Designing a Nanobody Against TsaB from Planctomycetia

This site asks a binder to satisfy two kinds of chemistry at once. Its helices display alanine, valine, leucine and isoleucine, which shed water readily, alongside lysine and arginine, whose charges are costly to bury without a partner. The target is TsaB from Planctomycetia, the type 1 dimerization subunit of the tRNA (adenosine(37)-N6)-threonylcarbamoyltransferase complex, and the binder is a 122-residue nanobody. Every structure and every effect on binding described here comes from computation rather than experiment.

Target sequence: MIIWVRLSSPSMSSINFSNPRVCALRILAIETTERQGSIAISESGSLQYHHQLPADDRSAATLAPEIKAICAAYQWRLENIDRFAVTTGPGSFTGLRVGIVTTKTLGYALGKDVVGINTLDAIAIQSNHTGELEVVMDAQRNEVFSRRYLLEDGKPPTPLTDVSIIDDQIWAEQLPEGIKVTGPVLKKLQERLPSHVALENESNWAPRAESVALLAAIAEPIASPLELMPNYFRQSAAEEKHAQNKS

Starting nanobody: EVQLVESGGRLVRTGGSLRLSCAASGRPLYDYTVGWFRQAPGKEREVVAAIFALLDVTWHADFVKGRFTISRDNAKNTVYLQMNSLKPEDTAVYYCAAAELVTLDFDDYGYWGQGTQVTVSS

In silico complex, binder last:
Amino acid sequence: MIIWVRLSSPSMSSINFSNPRVCALRILAIETTERQGSIAISESGSLQYHHQLPADDRSAATLAPEIKAICAAYQWRLENIDRFAVTTGPGSFTGLRVGIVTTKTLGYALGKDVVGINTLDAIAIQSNHTGELEVVMDAQRNEVFSRRYLLEDGKPPTPLTDVSIIDDQIWAEQLPEGIKVTGPVLKKLQERLPSHVALENESNWAPRAESVALLAAIAEPIASPLELMPNYFRQSAAEEKHAQNKS
Amino acid sequence: EVQLVESGGRLVRTGGSLRLSCAASGRPLYDYTVGWFRQAPGKEREVVAAIFALLDVTWHADFVKGRFTISRDNAKNTVYLQMNSLKPEDTAVYYCAAAELVTLDFDDYGYWGQGTQVTVSS
């Protein structure tokens, strides 16, 4: 039975790790798809800590010290982590690269499982809404990545669609009456949405590593850490030009 | 920004030992992932061992595991590769390289030394 986990309170800094049953599955999650990323740890499906990274600095010089600090705060060693998790997309090229390379390298070097998590799925589980939820992210070129979910109490989000790339104006015009909308691109798009939609709380628009950790507890690890790859959901400009020349 | 100089490569007999040094100037090596790479004649450059930025986690390729050990001396700003039980197959130019990511991917390494030749005789 999978139990959805409450966010840890700030006062949970002194957790007793002497009980082996409490330490059954340790996950370190990395989320770097937005300008301000985060890291989180969970144990036995329960969130232990979440930490926001400094804005606009997603290098190893920022990510590695924060990983070390979160582990030290909870007296974890990297060698005792069972599973490393990361968002694999959609998301910014640079952000995905940093998070994925760090995650697969640590998993490979330490001989541990790695899990890739869809960024839109991570955003979806942050909502307390019951019913249909539209999750949206910037896909540049006046387009968005979007996915629709059904949210039901006591269940993980159920995708109702595949991830799509669509013109942002066409996407907004297609939104059903009364649907709940979330995603980090709402900072740019909220004033252009139809008045018949409801917006998620702004604190839940961006993906958080705690959500990645929760999904990673029930996800299937990839067969080999070195197979962890970003999913950009679209070709690069060079790839698009090459494919067009072939047709 | 960081400058790397390898030393210690020479001719040794099969079964012998050798320690390579990678001394750095400019920036602390602790802030970088430092990898040792090698390139044998007619072959592509391959990663041998790495020590990851700020984490004190090391990695060794399977073909050297148990024989080679990477280490770091922060006071001397130097990374070492201790090479034991050397085989003729270990003959190569050995390069020290640094990356700003936690990575084993060759393309992420932006700072390279000039290389030091290791030759293992039968």

Residues are numbered sequentially along each chain, not by an antibody scheme. Each variant is made by editing the incumbent, the best nanobody so far.

Variant 1. With F106→E, predicted binding improves on the starting design, and the variant becomes the incumbent. Neither side chain at this CDR3 position keeps a steady contact with the target. Elsewhere, binder V57 gains contact with target L78, while binder L54 leaves target A61. These indirect changes offer no clear explanation for the gain.

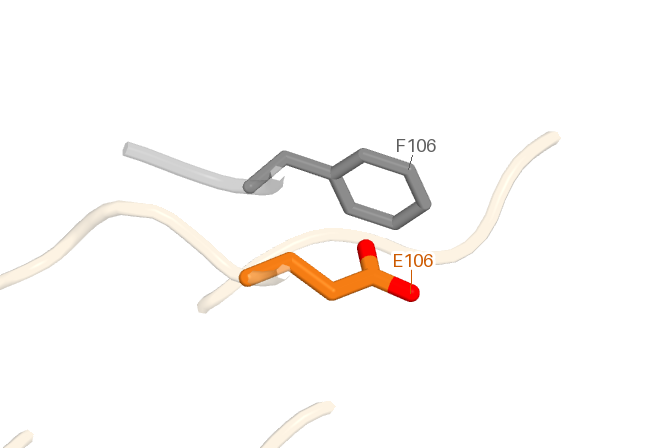
F106→E is shown with the old side chain in gray and the new in orange; target residues, blue in close-ups, are too distant to appear here. These views use one predicted model apiece and draw its polar contacts as dashes; the description keeps to bonds found in a majority of the models.

Variant 2. According to the model, L54→Q + T103→Y likely diminishes binding greatly, and the incumbent stays. In CDR2, L54 rests against target A64 and P65 and makes a backbone hydrogen bond with target K68; in CDR3, T103 only grazes target V101 and T105. The variant cannot be placed on the target reliably, so its contacts are unknown, and neither edit can be blamed alone.

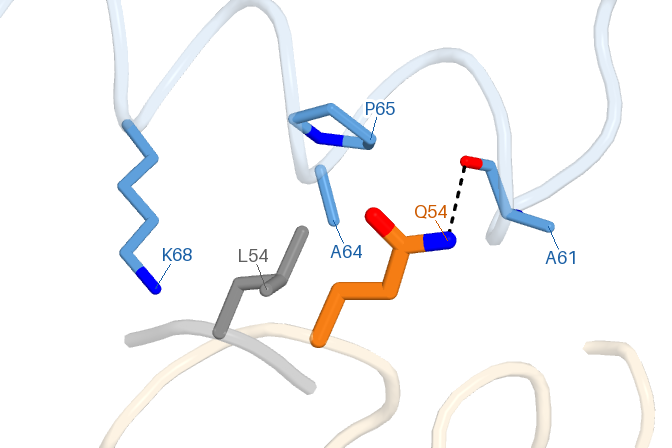
L54→Q is shown with target A61, A64, P65 and K68.

Variant 3. With E100→D in place, computed binding is much weaker than the incumbent's, so the edit is dropped. In CDR3, E100 has no lasting partner, whereas D100 meets target F93 and forms a backbone hydrogen bond with target R97. The nanobody shifts, however: its L54 and L55 lose contacts with target K68, and its V57 leaves target L78. The new contacts apparently fail to repay the disturbance to CDR2.

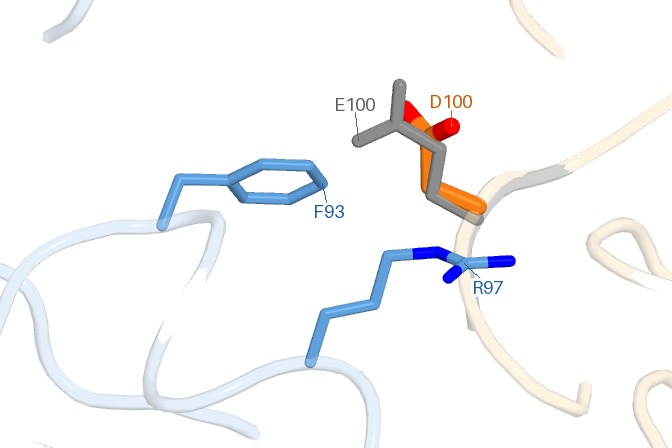
E100→D is shown near target F93 and R97, with the old binder superimposed on the new pose.

Variant 4. The L55→P variant's engagement with the target is predicted to intensify, making it the incumbent. In CDR2, L55 touches target A64, K68, L78 and L106, of which proline keeps only K68. Binder L54 now reaches target I67, L78 and L106, giving up target P65 and its hydrogen bond with K68, while binder L104 leaves target T105. Proline restricts the backbone and may thereby seat its neighbor in this hydrophobic patch.

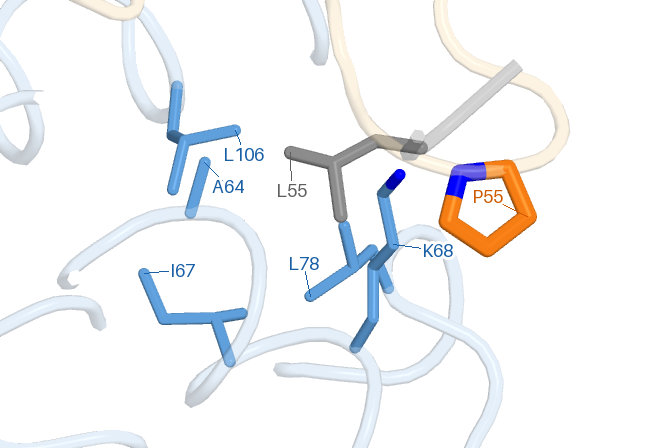
L55→P is shown with target A64, I67, K68, L78 and L106.

Variant 5. For L54→W, predicted binding deteriorates sharply, and leucine is kept. Leucine lies against target A64, I67, L78 and L106; tryptophan exchanges A64 and L106 for target K68 and C71. Binder P55 moves from target K68 to L78 and L106, while binder V57 and W59 lose target L78 and A109, respectively. The indole ring seems too bulky to fit without displacing its neighbors.

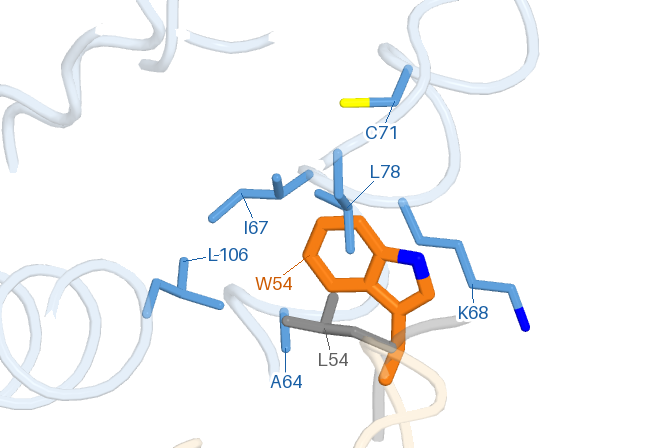
L54→W is shown among target A64, I67, K68, C71, L78 and L106.

Variant 6. The model suggests that A53→E has essentially no effect on binding, so the incumbent stands. This CDR2 alanine only brushes target A64 and K68, and glutamate settles against A64. The position probably lies at the rim of the interface, where a longer, charged side chain has room but adds little.

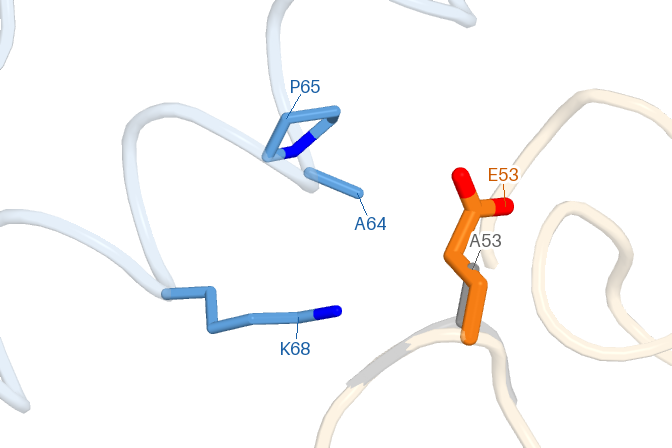
A53→E is shown beside target A64, P65 and K68.

Variant 7. With Y30→T + A53→D in place, modelled binding is about the same as the incumbent's, and neither edit is kept. In CDR1, the packing of Y30 against target K68 gives way to a backbone hydrogen bond from T30. Binder D53 forms a salt bridge with the same lysine, and binder D56 gains one with target R77. Exposed ion pairs often barely repay the cost of shedding water, though opposing effects of the two edits could also cancel.

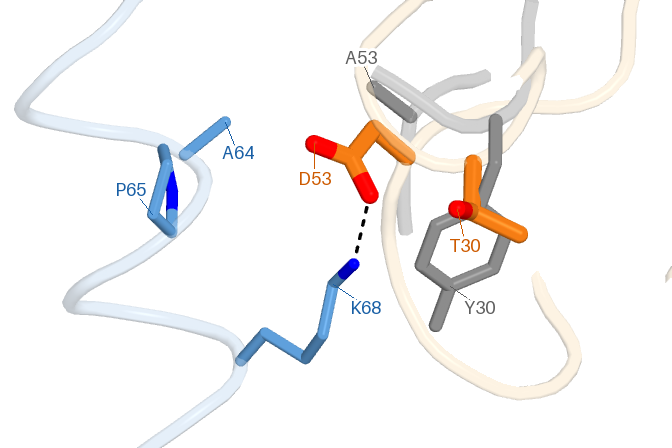
Y30→T + A53→D is shown with target A64, P65 and K68.

Variant 8. The V102→A variant's predicted engagement fades markedly, so valine stays. From CDR3, V102 nestles against target T102, T105 and L106 and makes a backbone hydrogen bond with T105. Alanine preserves that bond but loses the packing, which suggests that valine's two methyl groups supply much of this position's value.

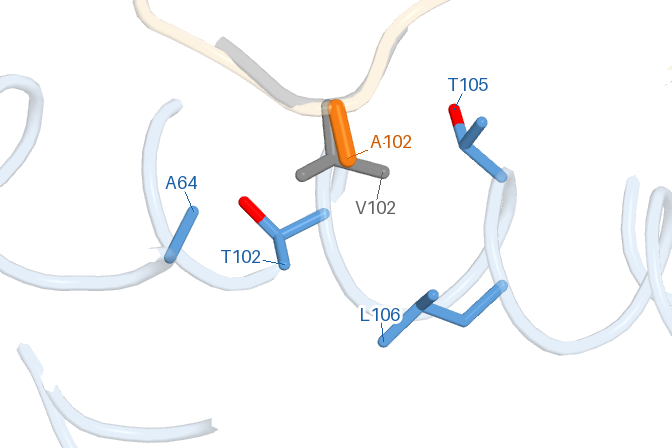
V102→A is shown with target A64, T102, T105 and L106.

Variant 9. When E100→D is made on the incumbent carrying P55, computed binding deteriorates, and glutamate is retained. Both side chains merely skim target A60 and A61. The edit keeps the charge and removes one methylene group, but the contacts do not explain why that matters.

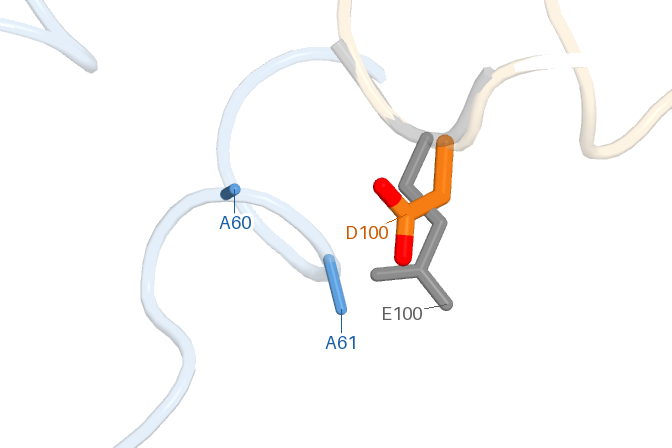
E100→D is shown beside target A60 and A61.

Variant 10. By the model's account, L54→Y likely diminishes binding severely, and the edit is discarded. Tyrosine keeps target A64 and L78 and adds K68, but loses target I67 and L106. Binder P55 and V57 lose target K68 and L110, respectively, although binder E100 gains a hydrogen bond between its backbone and that of target A60. As with tryptophan, an aromatic ring appears poorly shaped for this patch.

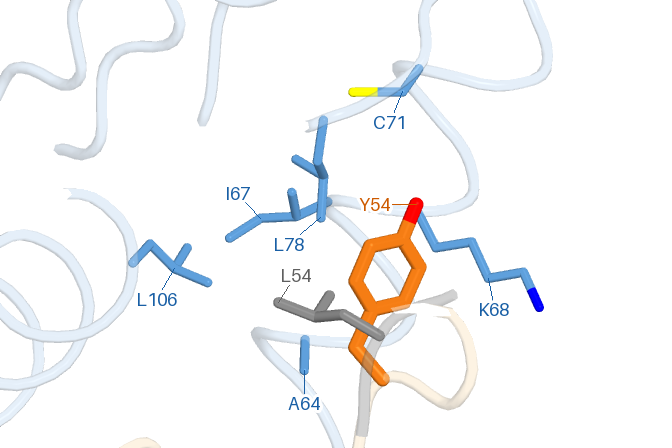
L54→Y is shown among target A64, I67, K68, C71, L78 and L106.

Variant 11. With A53→V + L54→M in place, binding is expected to be weaker, and the incumbent holds. Binder V53 leans on target A64, while M54 keeps target A64, I67 and L106 but trades L78 for K68. Since position 53 tolerates other edits, the flexible, unbranched methionine is the likelier cause, although this variant does not separate the two.

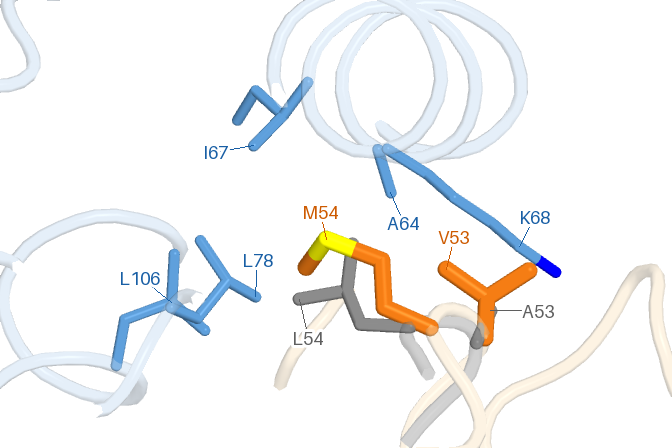
A53→V + L54→M is shown with target A64, I67, K68, L78 and L106.

Variant 12. The Y30→N + L54→S variant's modelled engagement falls steeply, and both edits are dropped. Binder N30 loses tyrosine's contact with target K68. Binder S54 touches only that lysine, abandoning target A64, I67, L78 and L106. A small polar side chain plausibly leaves the hydrophobic patch uncovered, though the edit at position 30 may contribute.

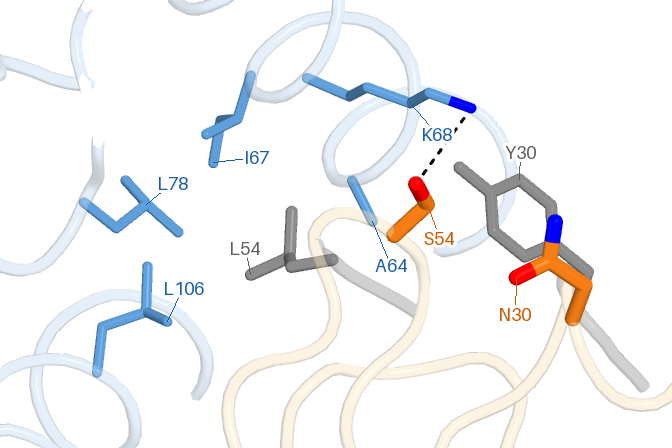
Y30→N + L54→S is shown with target A64, I67, K68, L78 and L106.

Variant 13. For L101→Q, predicted binding deteriorates, and the incumbent remains. In CDR3, leucine spans target A60, V98 and V101, whereas glutamine reaches only A60. Binder V102 also loses its backbone hydrogen bond with target T105, while binder D56 gains a salt bridge with target R77. A polar amide is probably a poor partner for the two target valines.

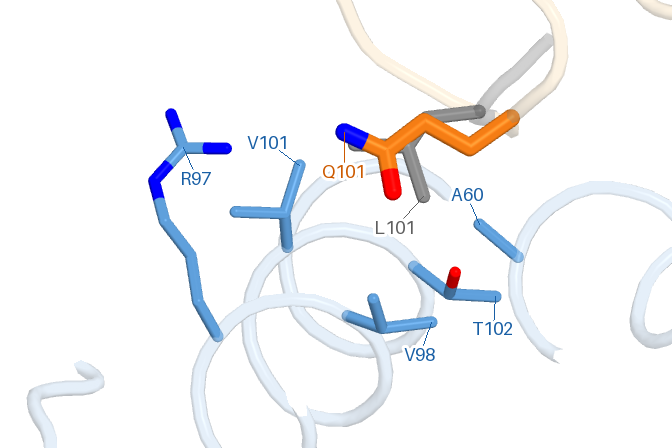
L101→Q is shown with target A60, R97, V98, V101 and T102.

Variant 14. The model indicates that L54→V + A99→S likely enhances binding, and the variant becomes the incumbent. Binder V54 holds target A64, I67 and L78 but not L106, and position 99 in CDR3 has no persistent target contact before or after. Binder D31 gains a salt bridge with target K68, while binder L101 leaves target V101. Compact, branched valine may fit the patch well, or serine may influence the loop, so the credit belongs to the pair.

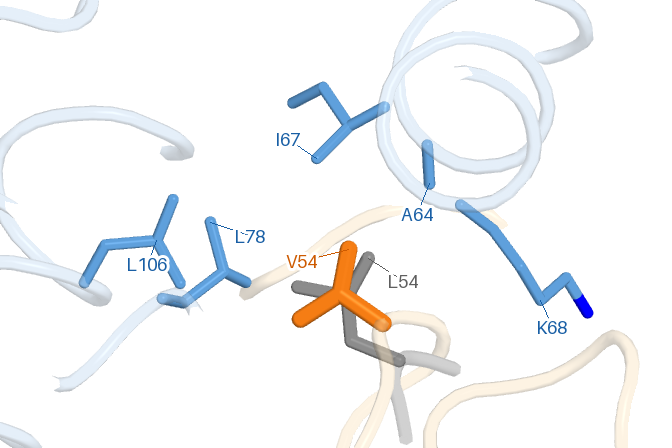
L54→V is shown with target A64, I67, K68, L78 and L106.

Variant 15. With Y30→F in place, computed binding is about the same as the incumbent's, and tyrosine is kept. Both residues lie against target K68 and make a backbone hydrogen bond with it, so the tyrosine hydroxyl appears dispensable.

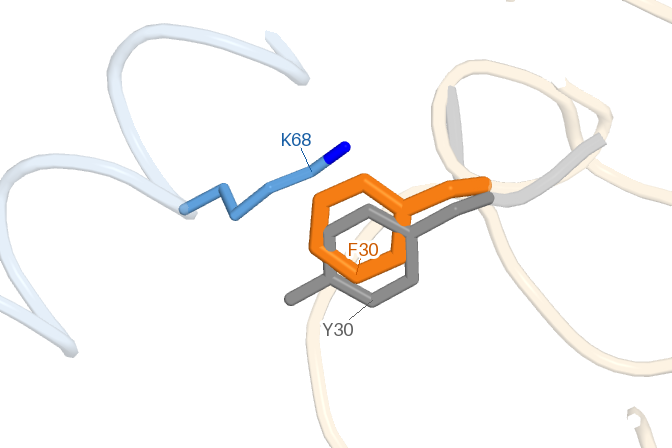
Y30→F is shown beside target K68.

The best design overall is variant 14, which carries L54→V + L55→P + A99→S + F106→E. It is predicted to bind far better than the starting nanobody, and its interface is modelled with confidence.

Final nanobody: EVQLVESGGRLVRTGGSLRLSCAASGRPLYDYTVGWFRQAPGKEREVVAAIFAVPDVTWHADFVKGRFTISRDNAKNTVYLQMNSLKPEDTAVYYCAASELVTLDEDDYGYWGQGTQVTVSS

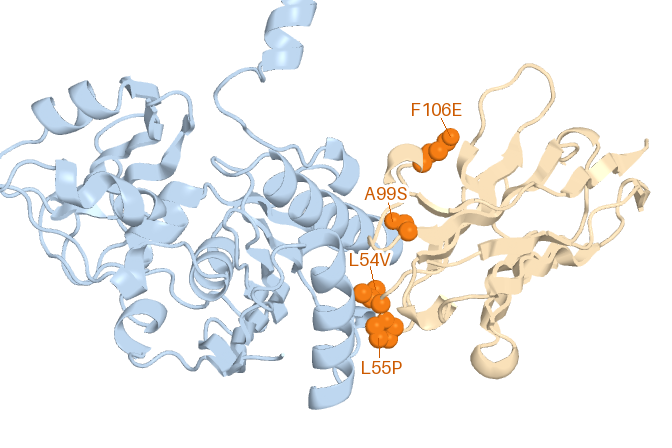
The final complex is shown with the target in pale blue, the binder in pale orange, and side chains that differ from the start as orange spheres.

Against this target, the predictions favor closely fitted hydrophobic side chains bordered by acidic ones. In CDR2, they favor a branched aliphatic residue, valine or leucine, at position 54 against target A64, I67 and L78, with proline at 55. In CDR3, they favor leucine at 101 against target A60 and V98, and valine at 102 against target T102, T105 and L106. Binder F52, V57, W59 and L104 extend the packing across target L78, T105 and Y108 to L110, although no variant tests them.

Around this core, binder D31 pairs with target K68, binder E100 with target R58, and binder D105 and D108 with target R97. Glutamate is favored over aspartate at binder position 100 and over phenylalanine at 106, while binder positions 30 and 53 allow some latitude. The predictions disfavor shrinking binder V102, making binder L101 polar, and placing an aromatic ring at binder position 54, where paired edits also argue against methionine and polar side chains.